This notebook follows a two-helix minibinder against a DUF4440 domain-containing protein from Bacteroidota. Structures and binding changes alike are computed: a model predicts each interface and judges it, and nothing here is measured. Whether any of these designs really binds is unknown.

Target sequence: MKLNPTKNYLKMFGGMLLLGFLLSCAQGPTNLTEEISEANNAFIDAFNAHDAKTLASVYTSDGILLPPNYEKLEGTEALEGFWESIFEMGVDHASLETVYAEGHGDSAYEEGKFLLYSADDDVLDQGKYILIWKKVDGTWKIHIDIWNSSMPLPEPTDPEESEEVNSE

Starting design: ELSEEEKKYIRLKRLERLKRRMLRRFKEKVRKRLDDSDDDDDDFDFFGPYDPDASPDERIENFQLWYMQQILSNLEERIEKYEREQQ

Co-folded model of the target and the binder:
Amino acid sequence: MKLNPTKNYLKMFGGMLLLGFLLSCAQGPTNLTEEISEANNAFIDAFNAHDAKTLASVYTSDGILLPPNYEKLEGTEALEGFWESIFEMGVDHASLETVYAEGHGDSAYEEGKFLLYSADDDVLDQGKYILIWKKVDGTWKIHIDIWNSSMPLPEPTDPEESEEVNSE
Amino acid sequence: ELSEEEKKYIRLKRLERLKRRMLRRFKEKVRKRLDDSDDDDDDFDFFGPYDPDASPDERIENFQLWYMQQILSNLEERIEKYEREQQ
């Protein structure tokens, strides 16, 4: 009797590979904070260069923006136009800080903080964001981007309108 | 070497200059929008809710105007805070 060790190993190896794939799918989330923080450099570099086309390419082709107090924006062309409009109003550069990120396989989420600056390094806005990341062809790209400001809202009520209404 | 009061004054002047630049950009964009409008009886809310009948370019511009207003309001509050601390 001569068992072919290669055949027995292939059966056992095949079963171990299948079980290994199943166990990988059951793994808990992975801390990706450093990896996602590095992936944000592509966003920061394109933003600070005012390169709206490159910035839009940091997102997936069906990328989504959820700006504050505005409608959803979707797709590369809409995203390019939006970021161009941000540069046009005088936002010069940004910084991002990844607070935490984790994910499974080709998907991740990130919690972070942002600052937006004028050309003279004055803070124009600061706030926080959540990004949903997808790995596409080995590269992390942003799928969904939602953010809002942490700066205080202006005090309500125009005194001039209130005085005019009350001055009967 | 600058004193603490001189440093605060310089920072206040920088914020005032930034506010003036942002306000000028804001006013220019509002003026251009009004000049390019073929319909002067349509009061688009530059700072208000989404208008589904607006073009994509108009909707992005509405967001710009709203965001500039938020930035300007915050700059004014920061300037007022510095003025109070100096008094």

The starting design lays both helices on the target, with a loop between them. On helix 1, R14, R17 and R21 face the target's acidic loop at D120 and D122, while K29 pairs with the target's E88. Helix 2 supplies most of the nonpolar contact: F63 sits among the target's P67, Y70 and F82, Y67 reaches I86, M89, L116 and D125, and I71 meets L124. Q64 adds hydrogen bonds to S85 and E88. This design is the first current lead.

## Mutant 1: R25→E + Q64→L

R25, on helix 1, lies against the target's G90. Q64, on helix 2, touches S85, hydrogen-bonds to its backbone and also bonds to E88. With both substitutions, predicted binding is weaker, so the current lead stays. E25 only grazes M89, and L64 rests on S85 and M89. Leucine cannot replace the glutamine's hydrogen bonds, which probably contributes, though the pair is not separated.

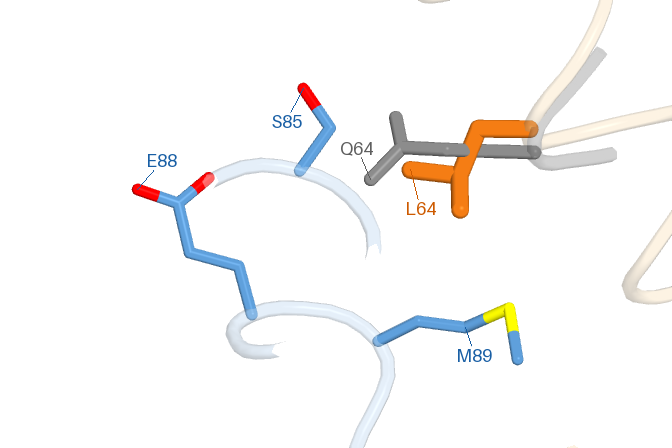
Close-up of Q64→L, with the old side chain in gray, the new one in orange, and the target's S85, E88 and M89 in blue. The close-ups each come from a single predicted structure, whose polar contacts are dashed; some don't hold up in repeat predictions, and the text doesn't count them.

## Mutant 2: L18→A + W66→L

L18 on helix 1 covers the target's D122 and L124; W66 on helix 2 covers P68 and N69. The double mutant is predicted to be neutral, and the current lead is kept. A18 still meets D122 but loses L124, and L66 keeps N69 but loses P68. I60 gains contact with S85, which may offset some of the trimmed nonpolar surface.

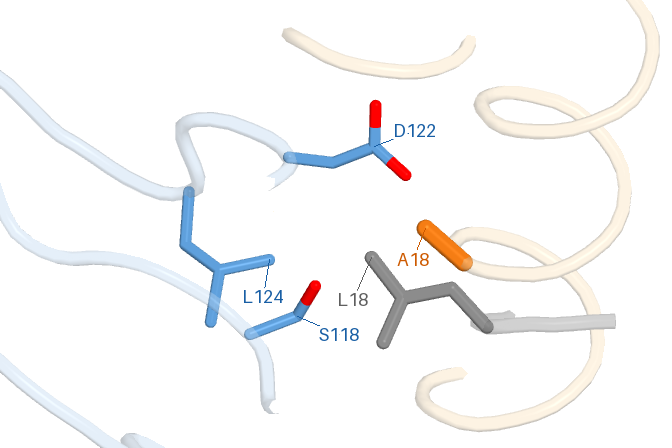
Close-up of L18→A beside the target's S118, D122 and L124.

## Mutant 3: Y50→P + W66→G

Y50, in the loop, touches the target's E71 and hydrogen-bonds to it. W66 again starts against P68 and N69. The modelled interface holds level with the current lead, which does not change. Neither P50 nor G66 keeps a lasting contact with the target, yet little is lost overall. Both side chains seem dispensable in this setting, perhaps helped by I60's new contact with S85.

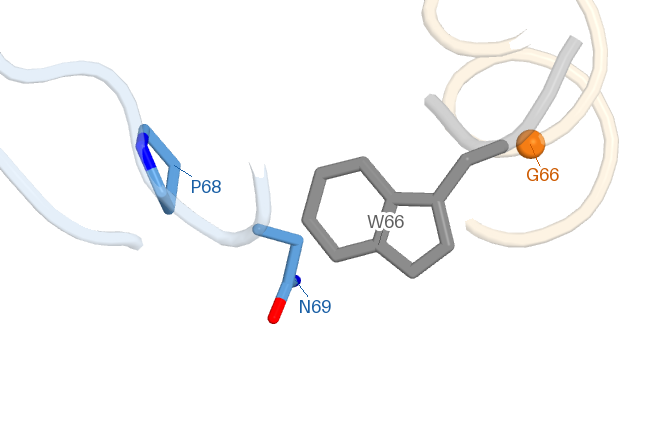
Close-up of W66→G beside the target's P68 and N69.

## Mutant 4: I60→E + M68→A + I71→V

All three positions are on helix 2. The backbone of I60 hydrogen-bonds to the target's Y70, M68 touches M89, and I71 touches L124. This mutant is expected to be a much weaker binder, and the current lead stands. A68 and V71 keep their partners, and E60 keeps its backbone bond. The likeliest problem is the new negative charge at 60, near largely nonpolar target surface, but no variant isolates it.

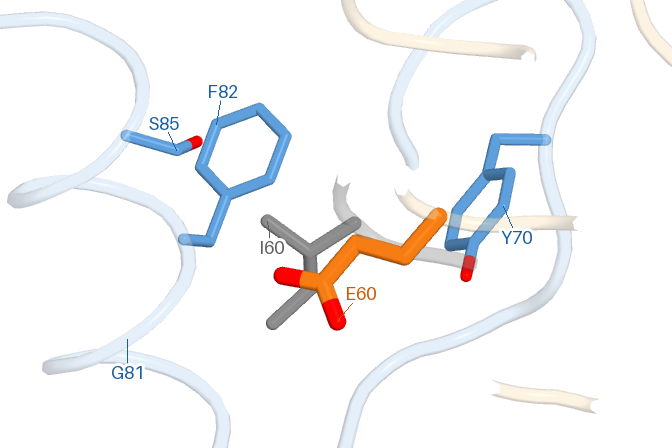
Close-up of I60→E beside the target's Y70, G81, F82 and S85.

## Mutant 5: L18→A + F63→E + N74→F

L18 covers the target's D122 and L124, F63 fills the space by P67, Y70 and F82, and N74 touches M151. Together the substitutions are predicted to be strongly deleterious; the current lead remains. F74 actually gains D125 and S149, but E63 retains only Y70. A charged side chain is a poor stand-in for an aromatic ring among nonpolar neighbors, which may explain much of the drop.

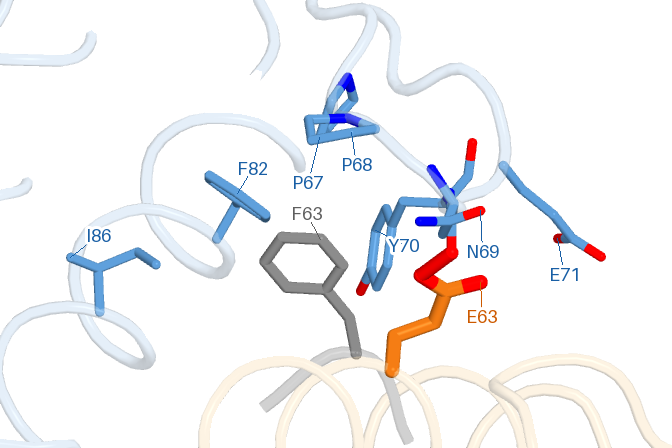
Close-up of F63→E beside the target's P67, P68, N69, Y70, E71, F82 and I86.

## Mutant 6: F63→L + N74→M

The same two helix 2 positions change, this time to nonpolar residues: F63 starts against the target's P67, Y70 and F82, and N74 against M151. Predicted binding is far weaker, and the current lead is retained. Locally this is puzzling, because L63 keeps all three partners and adds L73, while M74 adds L124. The binder shifts, however, and R21 loses its salt bridge with D120. That lost charge pairing may matter, but the contacts do not fully explain the fall.

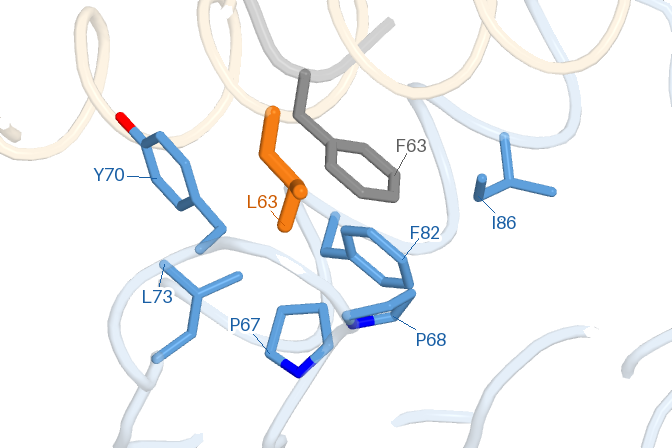
Close-up of F63→L beside the target's P67, P68, Y70, L73, F82 and I86.

## Mutant 7: K29→L + Y50→P

K29, on helix 1, forms a salt bridge with the target's E88; Y50, in the loop, contacts E71 and hydrogen-bonds to it. The modelled interface improves, and this mutant becomes the current lead. L29 lies against E88 without a charge pair, while the binder's K32 takes over the salt bridge. P50 just brushes N69. I60 gains L73 and G81, extra nonpolar contact that may help, although R59 loses its salt bridge with E71. Which substitution deserves the credit is unresolved.

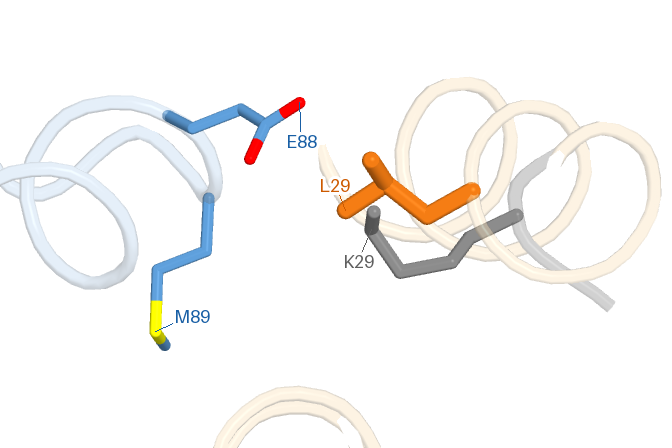
Close-up of K29→L beside the target's E88 and M89.

## Mutant 8: N62→S + E77→M

N62 touches the target's Y70 and bonds to it through its own backbone. E77, further along helix 2, touches P154 and hydrogen-bonds to the backbone of E155. The pair is predicted to be neutral, so the current lead carries on. S62 reproduces both contacts of N62. M77 gives up the hydrogen bond but meets L153 as well as P154, a plausible trade of polar for nonpolar contact.

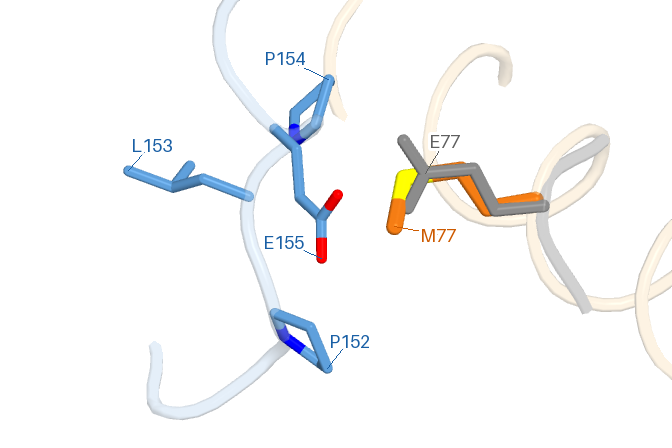
Close-up of E77→M beside the target's P152, L153, P154 and E155.

## Mutant 9: L18→K + N74→M + E77→Y

L18 meets the target's D122 and L124, N74 meets M151, and E77 meets P154 and the backbone of E155. The triple mutant is predicted to impair binding severely, and the current lead holds. A lysine near D122 might look attractive on charge alone, but the model cannot settle on a placement for this binder. With no reliable contacts to read, the cause stays open.

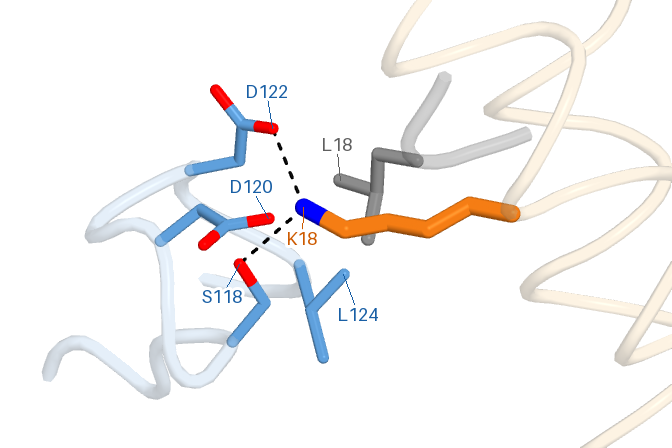
Close-up of L18→K beside the target's S118, D120, D122 and L124.

## Mutant 10: F63→I + Q64→E

F63 now touches the target's P67, P68, Y70 and F82. Its neighbor Q64 contacts S85 and M89, with hydrogen bonds to the S85 backbone and to E88. This mutant is expected to be a far weaker binder, leaving the current lead in place. I63 loses P68 but gains L73; E64 keeps only M89. A second negative charge near E88 is probably unfavorable, though the change at 63 may also contribute.

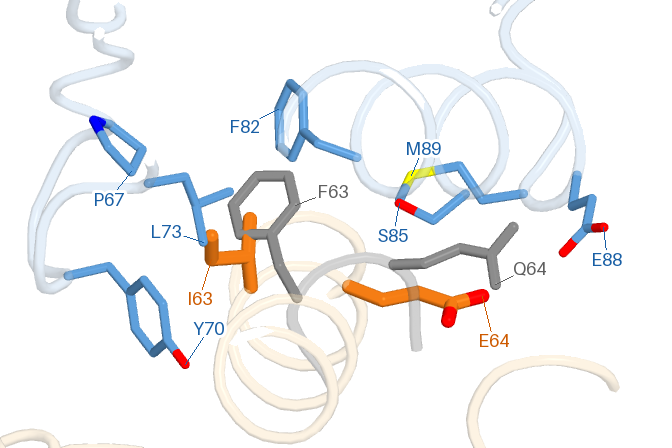
Close-up of F63→I + Q64→E beside the target's P67, Y70, L73, F82, S85, E88 and M89.

## Mutant 11: L29→M + F46→L + I71→V

L29 lies against the target's E88, F46 in the loop only skims Y70, and I71 touches L124. Predicted binding is weaker, and the current lead is unchanged. L46 and V71 keep their partners, but M29 has no steady one. K32 and Q64 also lose their polar contacts with E88, so a looser hold on that residue is a reasonable suspect.

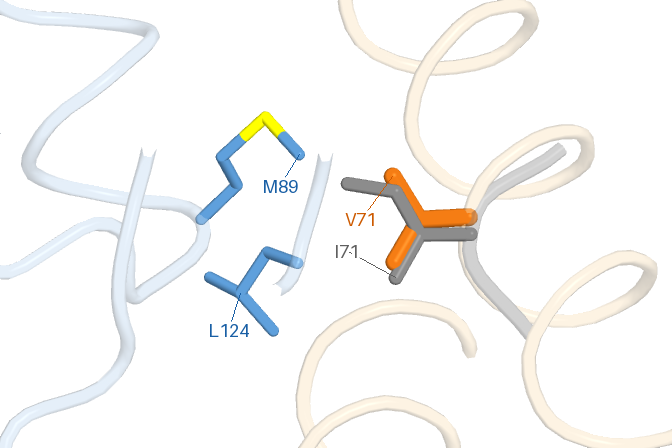
Close-up of I71→V beside the target's M89 and L124.

## Mutant 12: R25→K + L29→K

R25 rests on the target's M89, and L29 on E88. Changing both to lysine is predicted to be neutral, and the current lead goes forward as before. K25 hydrogen-bonds to the backbone of E88, and K29 forms a salt bridge with that residue's side chain, while K32 loses its own. One positive charge appears to replace another, which fits the level result.

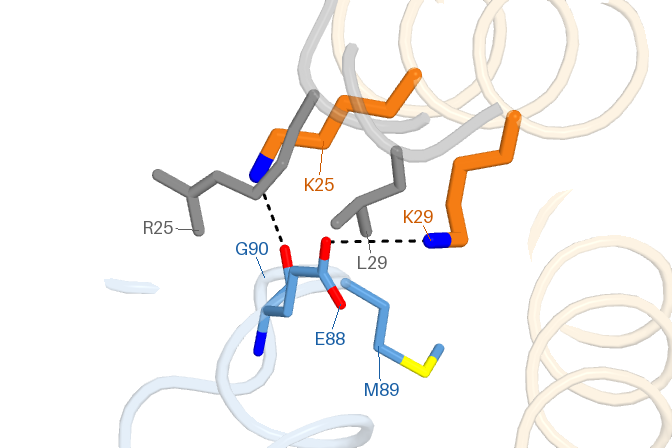
Close-up of R25→K + L29→K beside the target's E88, M89 and G90.

## Mutant 13: R25→E + Y67→F + M68→Q

R25 and M68 both touch the target's M89. Y67 reaches I86, M89, L116 and D125, and hydrogen-bonds to D125. The modelled interface deteriorates sharply, so the current lead stays. E25 has only a glancing contact with M89, and Q68 keeps its own. F67 retains I86 and M89 and gains V91, but loses L116 and D125. Phenylalanine has no hydroxyl to bond with D125, a likely part of the loss; the binder also shifts, and R21 drops its salt bridge with D120.

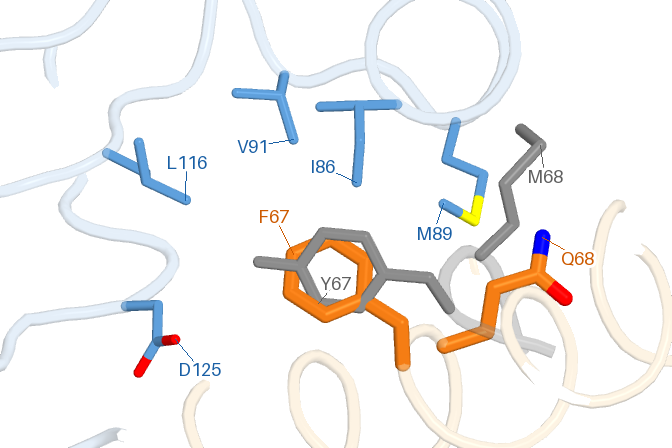
Close-up of Y67→F + M68→Q beside the target's I86, M89, V91, L116 and D125.

## Mutant 14: W66→G + Y67→I

W66 covers the target's P68, N69 and Y70, next to Y67 with its contacts to I86, M89, L116 and D125. The double mutant is predicted to be highly deleterious, and the current lead survives. G66 touches nothing steadily, and I67 keeps only M89. Because glycine at 66 was tolerated alongside Y50→P, the loss of the tyrosine's ring and hydroxyl is the likelier cause, though the background differs.

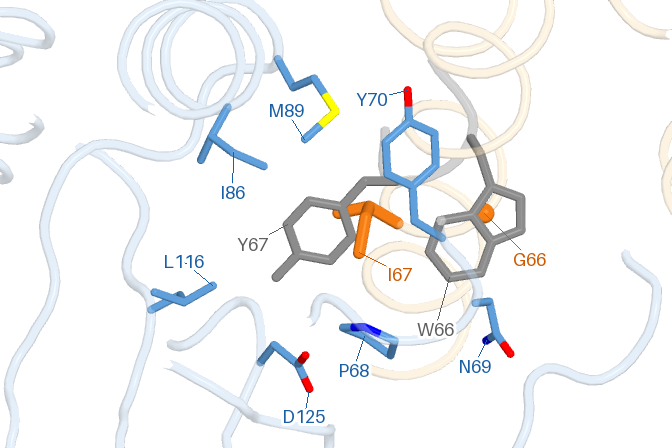
Close-up of W66→G + Y67→I beside the target's P68, N69, Y70, I86, M89, L116 and D125.

## Mutant 15: P50→A + N74→Q

P50 skims the target's N69, and N74 touches M151. Predicted binding stays level, and the current lead is not replaced. A50 skims E71 as well as N69. Q74 keeps M151 and adds a hydrogen bond to the backbone of P152, but this extra polar contact brings no visible overall benefit.

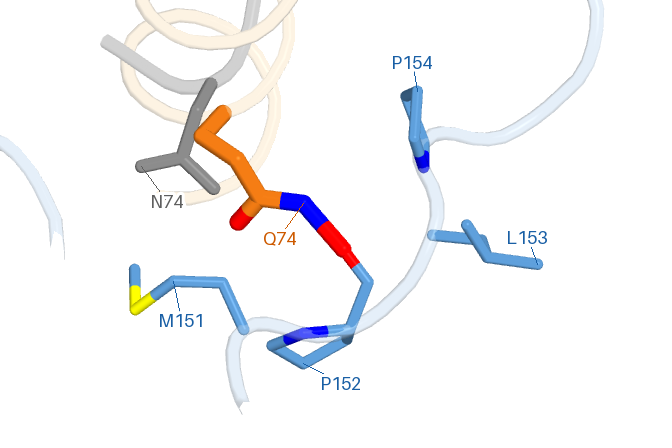
Close-up of N74→Q beside the target's M151, P152, L153 and P154.

## Mutant 16: F46→T + F63→K + E77→R

F46 skims the target's Y70, F63 sits among P67, P68, Y70 and F82, and E77 contacts P154 and the backbone of E155. This mutant is predicted to bind much more weakly, and the current lead remains. T46 loses its contact, R77 keeps only P154, and K63 merely grazes N69 and Y70. The binder shifts, and L18 loses D122 and L124. A positive charge probably suits the nonpolar site around 63 badly.

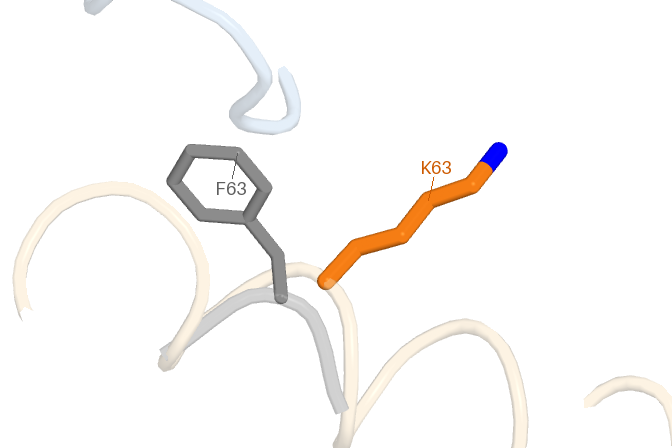
Close-up of F63→K, with the old binder laid onto the new pose and no target residue close enough to be drawn.

## Mutant 17: R59→L + F63→E + E77→D

R59, at the start of helix 2, touches the target's E71 and L73. F63 and E77 begin with the contacts just described. A large loss of predicted binding follows, and the current lead is kept. L59 skims Y70, E63 reaches only Y70, and D77 touches nothing steadily. A charge at 63 again accompanies a large drop, but the three effects cannot be separated.

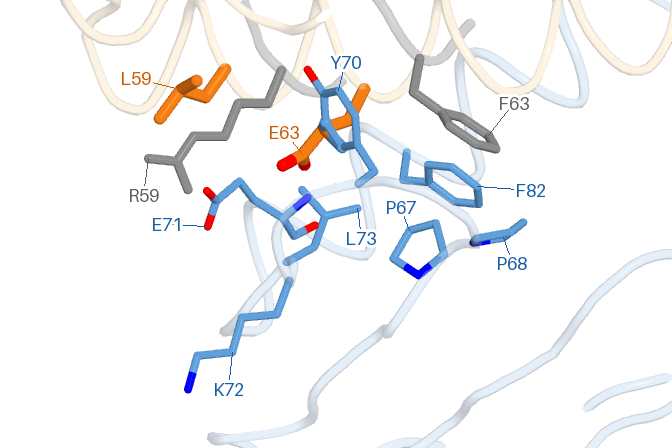
Close-up of R59→L + F63→E beside the target's P67, P68, Y70, E71, K72, L73 and F82.

## Mutant 18: R25→K + R59→Q + Q86→L

R25 touches the target's M89, R59 touches E71 and L73, and Q86, near the binder's end, touches nothing. The triple mutant is expected to be a stronger binder, and it becomes the current lead. K25 keeps M89, and L86 still has no partner. Q59 gains Y70 and hydrogen-bonds to the backbones of E71 and K72, so its polar amide is a plausible source of the gain, though not an isolated one.

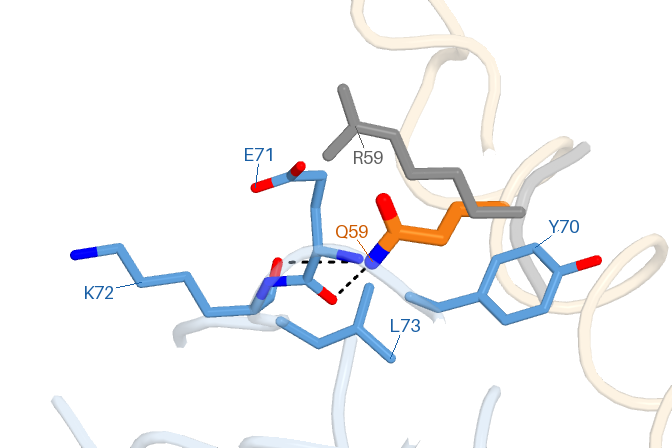
Close-up of R59→Q beside the target's Y70, E71, K72 and L73.

## The overall best

The last mutant is the best design overall, predicted to bind better than the start. It carries R25→K, K29→L, Y50→P, R59→Q and Q86→L.

Final design: ELSEEEKKYIRLKRLERLKRRMLRKFKELVRKRLDDSDDDDDDFDFFGPPDPDASPDEQIENFQLWYMQQILSNLEERIEKYERELQ

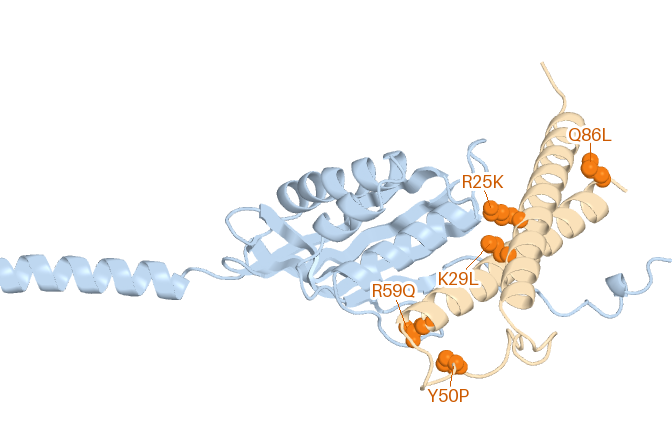
The whole final complex, with the target in pale blue, the binder in pale orange, and the side chains that differ from the start as orange spheres.

## What this target wants from a binder

The predictions favor an aromatic core on helix 2. Binder F63 sits against the target's P67, P68, Y70 and F82, and every replacement tried there, charged or aliphatic, comes with a large loss, always alongside other substitutions. Y67 deserves the same care: it combines a ring for I86, M89 and L116 with a hydroxyl for D125. Position 60 looks best left nonpolar, though its one test was shared.

Polar side chains matter where they have partners. Q64 serves S85 and E88, and both leucine and glutamate there accompany losses. Q59 suits the exposed backbone of E71 and K72. On helix 1, R14 and R21 answer the acidic D120 and D122, and several poor mutants lose R21's salt bridge. Near E88, position 25 accepts lysine, while glutamate appears only in weaker mutants. Position 29 tolerates leucine or lysine.

Other places are more forgiving. W66 can shrink at little predicted cost in some settings, position 50 accepts proline or alanine, and N74→Q is neutral. L18→A is tolerated in one pairing, whereas L18→K appears only in a mutant that fails badly. The main things to avoid are charge in the nonpolar site around F63, negative charge near E88, and the loss of Y67's aromatic and polar contacts.